# A minibinder against a PadR family regulator

The surface covered by this binder was almost entirely helical: a band of aromatic and aliphatic side chains, bordered by arginines and acidic residues. It belonged to a PadR family transcriptional regulator from Planctomycetota, and the sequence used may be just one domain of that protein. The binder, 81 residues long, laid its third helix along the band, with its first helix alongside.

Target sequence: MYQRGLRDRDACMRNAIVTAKADWIRATLEPVILETIAGGATYGYDIARAIQVASDGRLLAQEGTLYPALHRLEKRGYLRATWKLSPEGRRRKHYALTAAGRRQLETVREEWASFSRAVNQILGTVHVGIVST

Starting binder: DKDYDSNQKAMASFVKSFEKILKEAKKEFDSKEAKKFFKRLDKTIKKAKKLVKENDGLAFFSAILKFFTLVIELIQAERNQ

Computed backbone of the complex, before any changes:
């Protein structure tokens, strides 16, 4: 058993990291949707496909989760939708970011950068041997 | 708390975790520096609770990231003094 002189302080970090994995995956859906729309995806099917491709299949935005998320984002004013005809003549919603959506996405990006830096400093794998020695 | 949908319930679950983590941190750290972090963590929890009521998952994700960033920074500050 190794000495854990800072164990009590590290226990707080372990609880922060171990928060339920399913809850974290669900929490990423709306930010990821906005990122795909910012990247050019405009229709629900294209958004779902872009998420699947970008995540290498690790995130699946199924109809039962994707369309409720799009509705919430629209209701909150982060997206706007217009109806357009597909090449096959069917109505589909075309989504675009609003100004509020773009601002909130930038906030998410900034907080992600801060979070990633904080995590990387603790994990220490990028700082060749300094932490482990 | 009332008739929350499944998305709001998932966000509320995060808030319960935030409250538990802050409670543990207050038991573990008592420095002046730690107390500054506790105020910021409390403020983040209050904002997160409001976002649950509004069903604003996008803003809530930012609150998740902010909360855990503050926890990490608190731990680093106490470790490095």
């Amino acid at each position: 058993m190794y000495q854990r002189g800072l164990r009590d302080r590290d226990a707080c970090m372990r609880n922060a990291i171990v928060t339920a994995k399913a809850d974290w995956i669900r929490a990423t859906l709306e930010p990821v949707i906005l990122e795909t729309i910012a990247g050019g995806a405009t229709y629900g099917y294209d958004i779902a496909r872009a998420i699947q491709v970008a995540s290498d299949g690790r995130l699946l935005a199924q109809e039962g989760t994707l369309y409720p998320a799009l509705h919430r984002l629209e209701k909150r004013g982060y997206l706007r939708a217009t109806w357009k005809l597909s090449p096959e003549g069917r109505r589909r919603k075309h989504y675009a970011l609003t100004a509020a959506g773009r601002r909130q996405l930038e906030t998410v990006r900034e907080e992600w950068a801060s979070f990633s830096r904080a995590v990387n400093q603790i994990l220490g794998t990028v700082h060749v041997g300094i932490v482990s020695t | 708390d009332k008739d929350y949908d499944s998305n709001q319930k998932a966000m509320a679950s995060f808030v319960k975790s935030f409250e538990k983590i802050l409670k543990e941190a207050k038991k573990e750290f008592d420095s002046k520096e730690a107390k500054k972090f506790f105020k910021r963590l409390d403020k983040t929890i209050k904002k997160a609770k409001k976002l649950v009521k509004e069903n604003d998952g996008l803003a809530f994700f930012s609150a998740i990231l902010k909360f855990f960033t503050l926890v990490i920074e608190l731990i680093q500050a106490e470790r490095n003094q």

All structures and outcomes here were computational predictions, not experimental measurements. Each candidate carried one swap in the binder and was compared with the current lead, which at the outset was the starting design.

## Around the ends of helices 1 and 3

The first candidate, D56V, was strongly disfavored by the calculation. The binder's Asp56, in the loop before helix 3, had rested against the target's Arg76 and Tyr78, forming a salt bridge with the arginine and a hydrogen bond with the tyrosine. Valine can make neither, and the complex could no longer be modelled reliably. The carboxylate was probably an anchor for this edge of the interface.

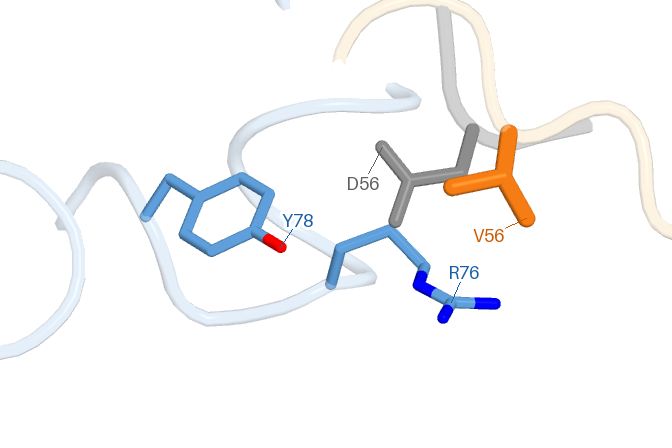
D56V beside the target's Arg76 and Tyr78, with the old side chain in gray, the new one in orange and the target's residues in blue. Each close-up shows one of several predicted models, with close polar atoms joined by dashes; some don't hold up in repeat predictions, and the text doesn't count them.

For E28R, in helix 1, the predicted effect was neutral. The binder's glutamate had sat near a like charge, the target's Asp8. The arginine touched the target's Arg9, again a like charge, so one repulsion was apparently traded for another. The starting design remained the current lead.

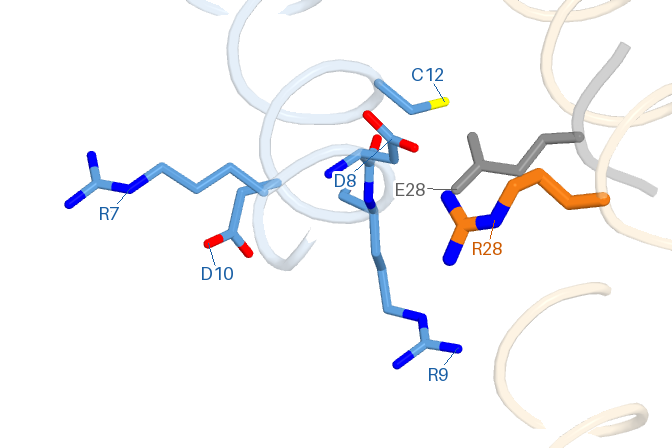
E28R with the target's Arg7, Asp8, Arg9, Asp10 and Cys12.

L58K was expected to be a much weaker binder. Near the start of helix 3, the binder's Leu58 had nestled among the target's Glu30, Pro31, Leu34, Leu73, Tyr78 and Gln104, with its backbone hydrogen-bonded to Glu30. With lysine, no trustworthy arrangement of the complex emerged. Burying a charge means stripping away its water, a cost this largely hydrophobic pocket presumably could not repay.

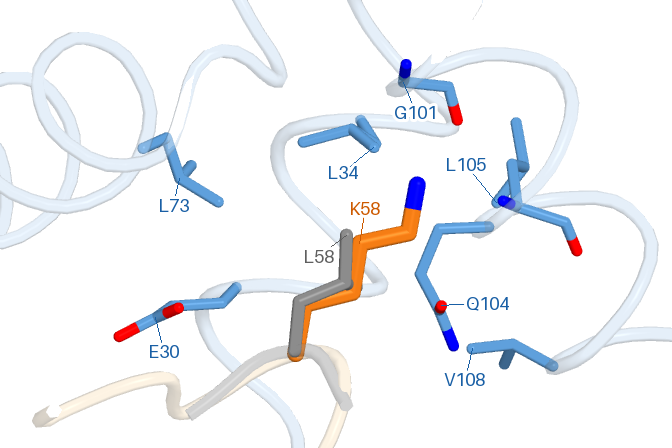
L58K laid onto the earlier design's pose, among the target's Glu30, Leu34, Leu73, Gly101, Gln104, Leu105 and Val108.

## Early helix 1, opposite the target's Arg72

N7D was computed to be highly unfavorable. The binder's Asn7 had leaned against the target's Arg72, and aspartate kept that contact while adding salt bridges to both Arg26 and Arg72. Elsewhere, the binder's Glu54 exchanged its salt bridge with the target's Arg76 for a backbone hydrogen bond. The target's acidic Glu30 lay nearby and may have opposed the new charge, but the contacts did not account for so large a loss.

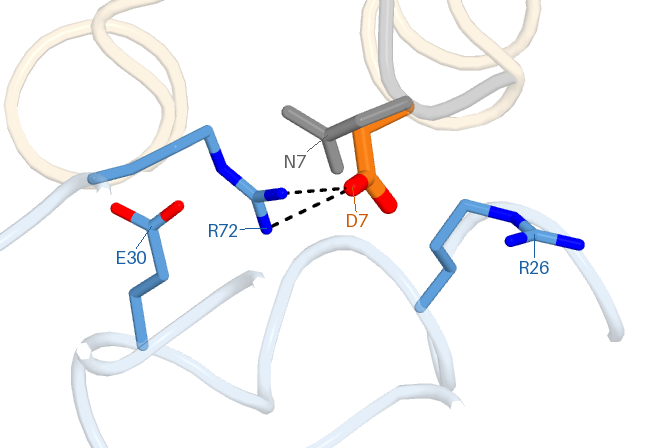
N7D with the target's Arg26, Glu30 and Arg72.

At the same position, the predicted effect of N7Y was negative. Tyrosine still met the target's Arg72 and reached further, to touch Glu30 and hydrogen-bond with it. Meanwhile the binder's Leu58 stopped packing against that glutamate, so the ring may have gained its contact at the expense of an existing one.

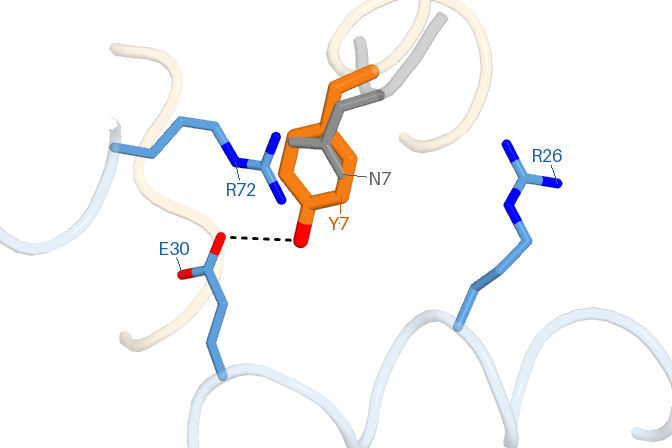
N7Y with the target's Arg26, Glu30 and Arg72.

## Along helix 3 and the loop after helix 1

K66Q was disfavored by the calculation. The binder's Lys66, in helix 3, had lain against the target's Glu111. Glutamine did the same and added a hydrogen bond, but gave up a positive charge beside an acid, which may have mattered more. Further away, the binder's Phe14 lost touch with the target's Ala27, and the salt bridge from the binder's Arg79 to the target's Asp10 opened.

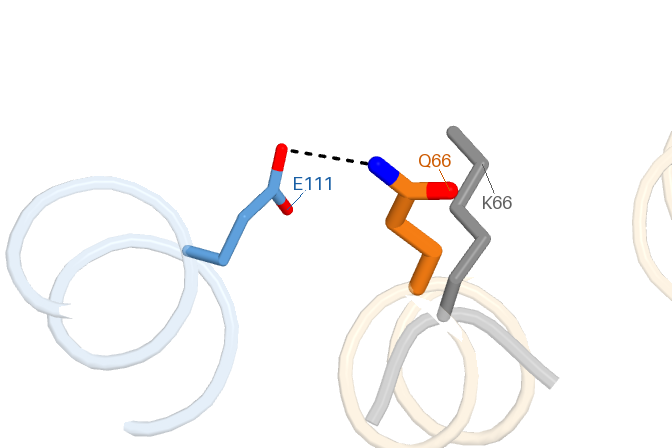
K66Q beside the target's Glu111.

The candidate carrying F29Y was expected to be a weaker binder. In the loop after helix 1, the binder's Phe29 had rested on the target's Arg9. Tyrosine hydrogen-bonded to the target's Asp10 instead, and the binder's Phe14 again parted from the target's Ala27. An exposed hydrogen bond has to compete with water, and it was perhaps a poor exchange for the ring's contact with the arginine.

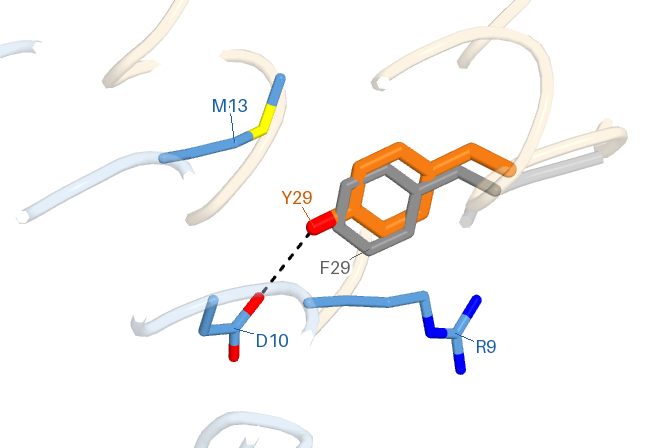
F29Y with the target's Arg9, Asp10 and Met13.

Q76I was computed to be favorable, and this candidate became the current lead. Late in helix 3, the binder's Gln76 had hydrogen-bonded to the target's Gln121 and touched Ile122. Isoleucine gave up the bond and settled against both residues, suggesting that a snug nonpolar fit was worth more here. The binder's Phe14 and Arg79 lost the same contacts as with K66Q, so those losses alone did not decide an outcome.

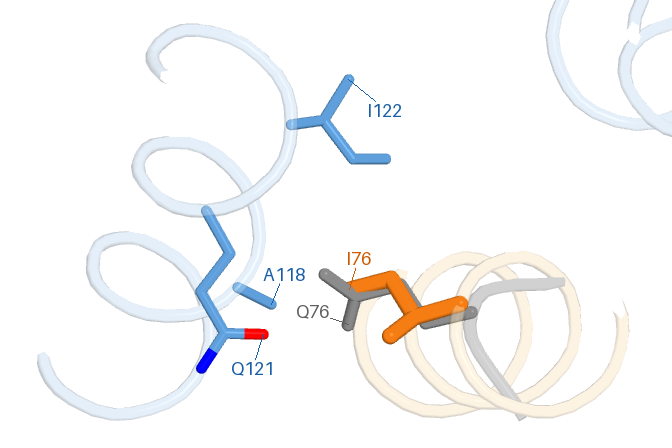
Q76I with the target's Ala118, Gln121 and Ile122.

## The margins of the interface

N7Q, made with Ile76 now in the binder, had a negative predicted effect. Longer than asparagine by one methylene, glutamine stayed against the target's Arg72 and hydrogen-bonded to both it and Glu30. The binder's Ser17 and Phe68 gained contact with the target's Thr19, and its Ile72 with the target's Phe115, while its Glu54 eased off the target's Arg76. These changes offered no clear explanation, although aspartate, tyrosine and glutamine had now all added polar bonds here and fared worse than asparagine.

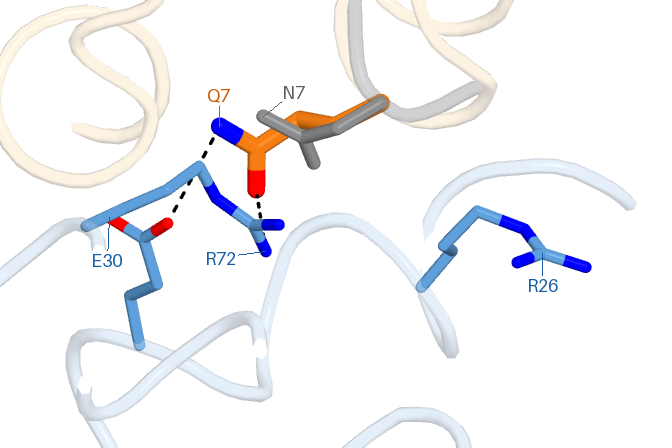
N7Q with the target's Arg26, Glu30 and Arg72.

The calculation was indifferent to A25V, and the swap was not kept. In helix 1, the binder's alanine had only grazed the target's Cys12, and the larger valine did no more. The binder's Glu28 came near the like charge of the target's Asp8, without evident cost.

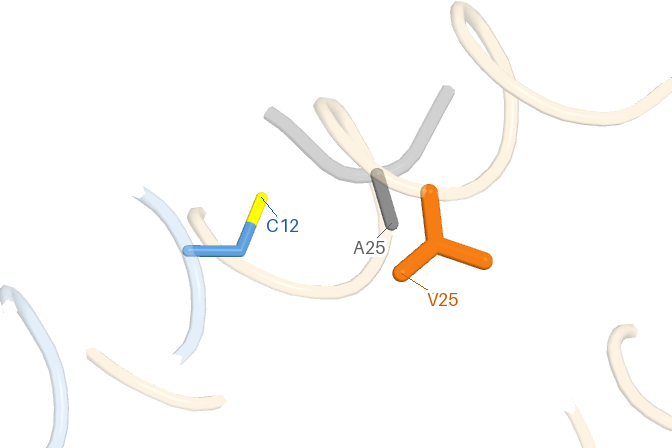
A25V beside the target's Cys12.

I75T was computed to make no real difference, leaving the current lead in place. Toward the end of the binder's helix 3, isoleucine and threonine both lay against the target's Met13. Both branch at the beta carbon, which may explain how the smaller, more polar residue could stand in. The binder's Ser17 also met the target's Thr19, and its Glu28 hydrogen-bonded to the backbone of the target's Cys12, with no net benefit.

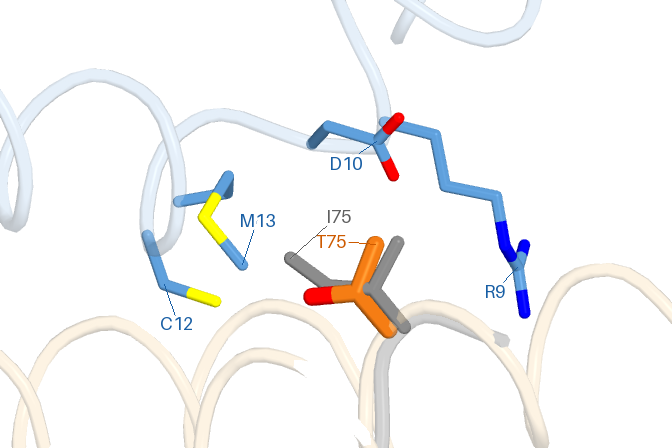
I75T with the target's Arg9, Asp10, Cys12 and Met13.

E54D was expected to bind about as well as the current lead and was set aside. The binder's Glu54, in helix 2, had lain against the target's Arg76 in a salt bridge, whereas the shorter aspartate hardly reached it. That bridge therefore seemed dispensable, perhaps because the binder's Asp56 engaged the same arginine.

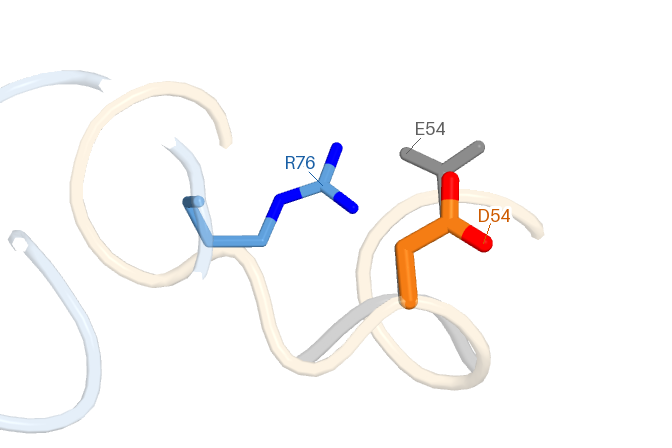
E54D beside the target's Arg76.

The charge reversal E24R also had a neutral predicted effect and was not carried forward. In helix 1, the binder's glutamate had merely brushed the target's Cys12 and Asn15, and arginine found no lasting partner. Small shifts elsewhere, including contact between the binder's Ala10 and the target's Arg26, left the balance unchanged. The position was probably too peripheral for its charge to count.

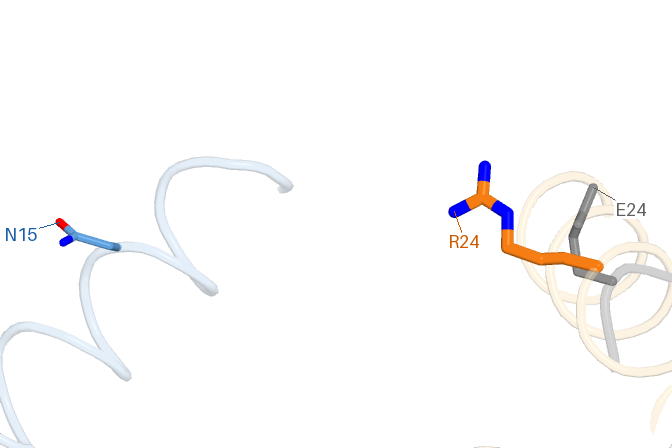
E24R near the target's Asn15.

## The contact face of helix 3

I76F was disfavored by the calculation. The binder's Ile76 had fitted against the target's Gln121 and Ile122, but phenylalanine reached only Gln121. New contact between the binder's Ala10 and the target's Arg26 did not compensate. Taken with the earlier glutamine, this suggested that the site rewarded a compact aliphatic shape able to meet both residues, and that hydrophobicity alone was not enough.

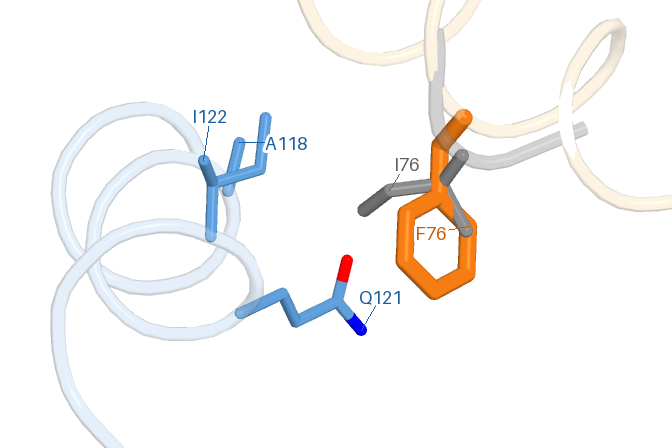
I76F with the target's Ala118, Gln121 and Ile122.

The opposite kind of swap, F68I, was computed to be unfavorable. In the middle of helix 3, the binder's Phe68 had spanned the target's Ala16, Trp24 and Phe115. Isoleucine retained the aromatic neighbors but fell short of Ala16. This part of the band seemed to need the reach and flat face of a ring.

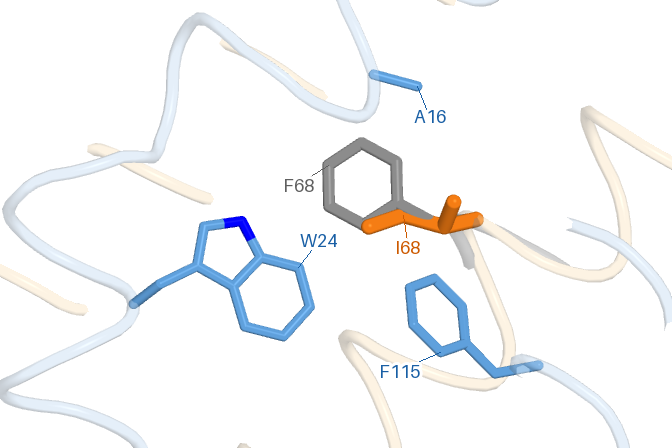
F68I with the target's Ala16, Trp24 and Phe115.

For S62A the predicted effect was positive, and the candidate took over as the current lead. The binder's Ser62, early in helix 3, had hydrogen-bonded to the target's Gln104, whereas alanine sat against Val108. Its methyl group plausibly suited that nonpolar neighbor, and alanine also supports a helix better than serine does. Elsewhere, the binder's Glu28 met the target's Asp8, while its Glu54 and Phe61 drew back from the target's Arg76 and Trp112, respectively.

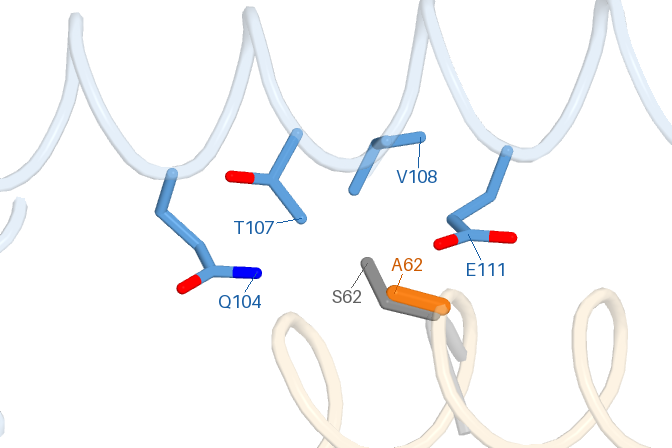
S62A with the target's Gln104, Thr107, Val108 and Glu111.

## Helix 1 and the loop before helix 3

A10M was expected to be a stronger binder and became the current lead, retaining both earlier accepted swaps. In helix 1, the binder's Ala10 had made only glancing contact with the target's Asp23 and Arg26. Methionine lay along both and extended to Ala27, and the binder's Asn7 gained a hydrogen bond to the target's Arg72. The long, flexible side chain probably filled space that alanine had left open, since even charged residues offer carbon stems to rest against.

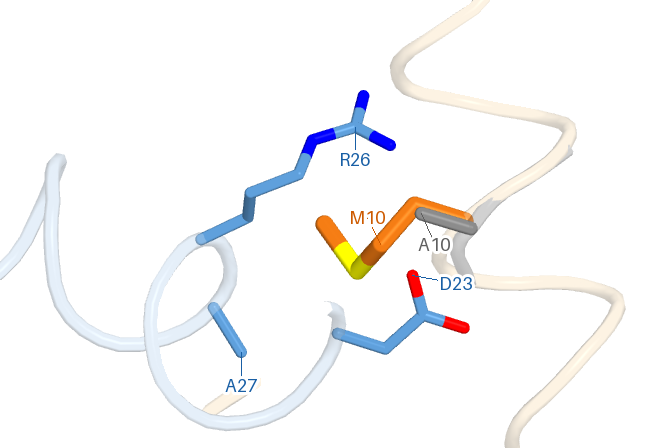
A10M with the target's Asp23, Arg26 and Ala27.

D56W was computed to be highly unfavorable. It removed the carboxylate through which the binder's Asp56 bonded to the target's Arg76 and Tyr78, and the model could not place the binder with any certainty. A large aromatic residue thus served no better than the small valine, pointing to the loss of aspartate's polar bonds as the likely shared cause.

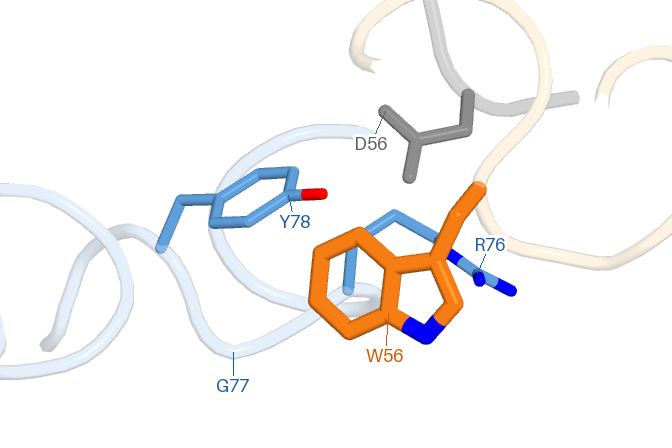
D56W laid onto the earlier design's pose, with the target's Arg76, Gly77 and Tyr78.

## What this surface asked of a binder

The best design overall combined Q76I, S62A and A10M. It was expected to be a much stronger binder than the starting design, and its interface was predicted with confidence.

Final binder: DKDYDSNQKMMASFVKSFEKILKEAKKEFDSKEAKKFFKRLDKTIKKAKKLVKENDGLAFFAAILKFFTLVIELIIAERNQ

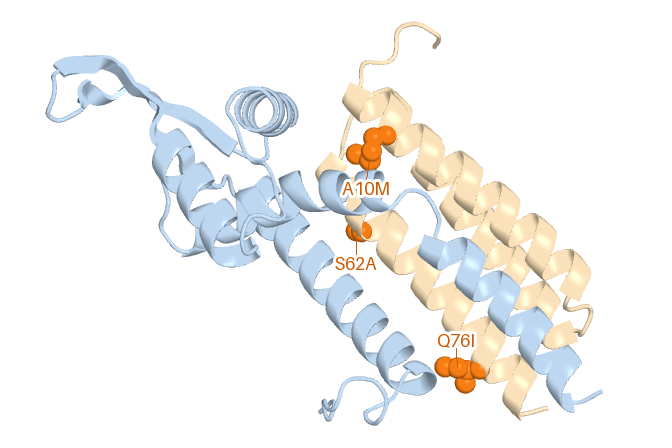
The whole final complex, with the target in pale blue, the binder in pale orange and the side chains that differ from the start as orange spheres.

The predictions favored a hydrophobic face on the binder's helix 3, with an uncharged leucine in the pocket at position 58, a ring at 68, alanine at 62 and a compact aliphatic residue at 76. The binder's Phe61, Ile64, Leu65 and Ile72 completed that face, although they were never varied. Beside it, the binder's Met10 covered the target's surface from Asp23 to Ala27, and the binder's Phe29 was best left against the target's Arg9.

Among the binder's polar residues, the calculations most clearly favored keeping Asp56, paired with the target's Arg76 and Tyr78. They also preferred the binder's Asn7 and Lys66 to the alternatives tried, while positions 24, 25, 28, 54 and 75 each tolerated a swap. They argued against putting a charge at binder position 58, replacing its Asp56 with a hydrophobic residue, or assuming that an extra hydrogen bond or salt bridge would help. On this target, every predicted gain came from a nonpolar side chain that fitted its neighbors more fully.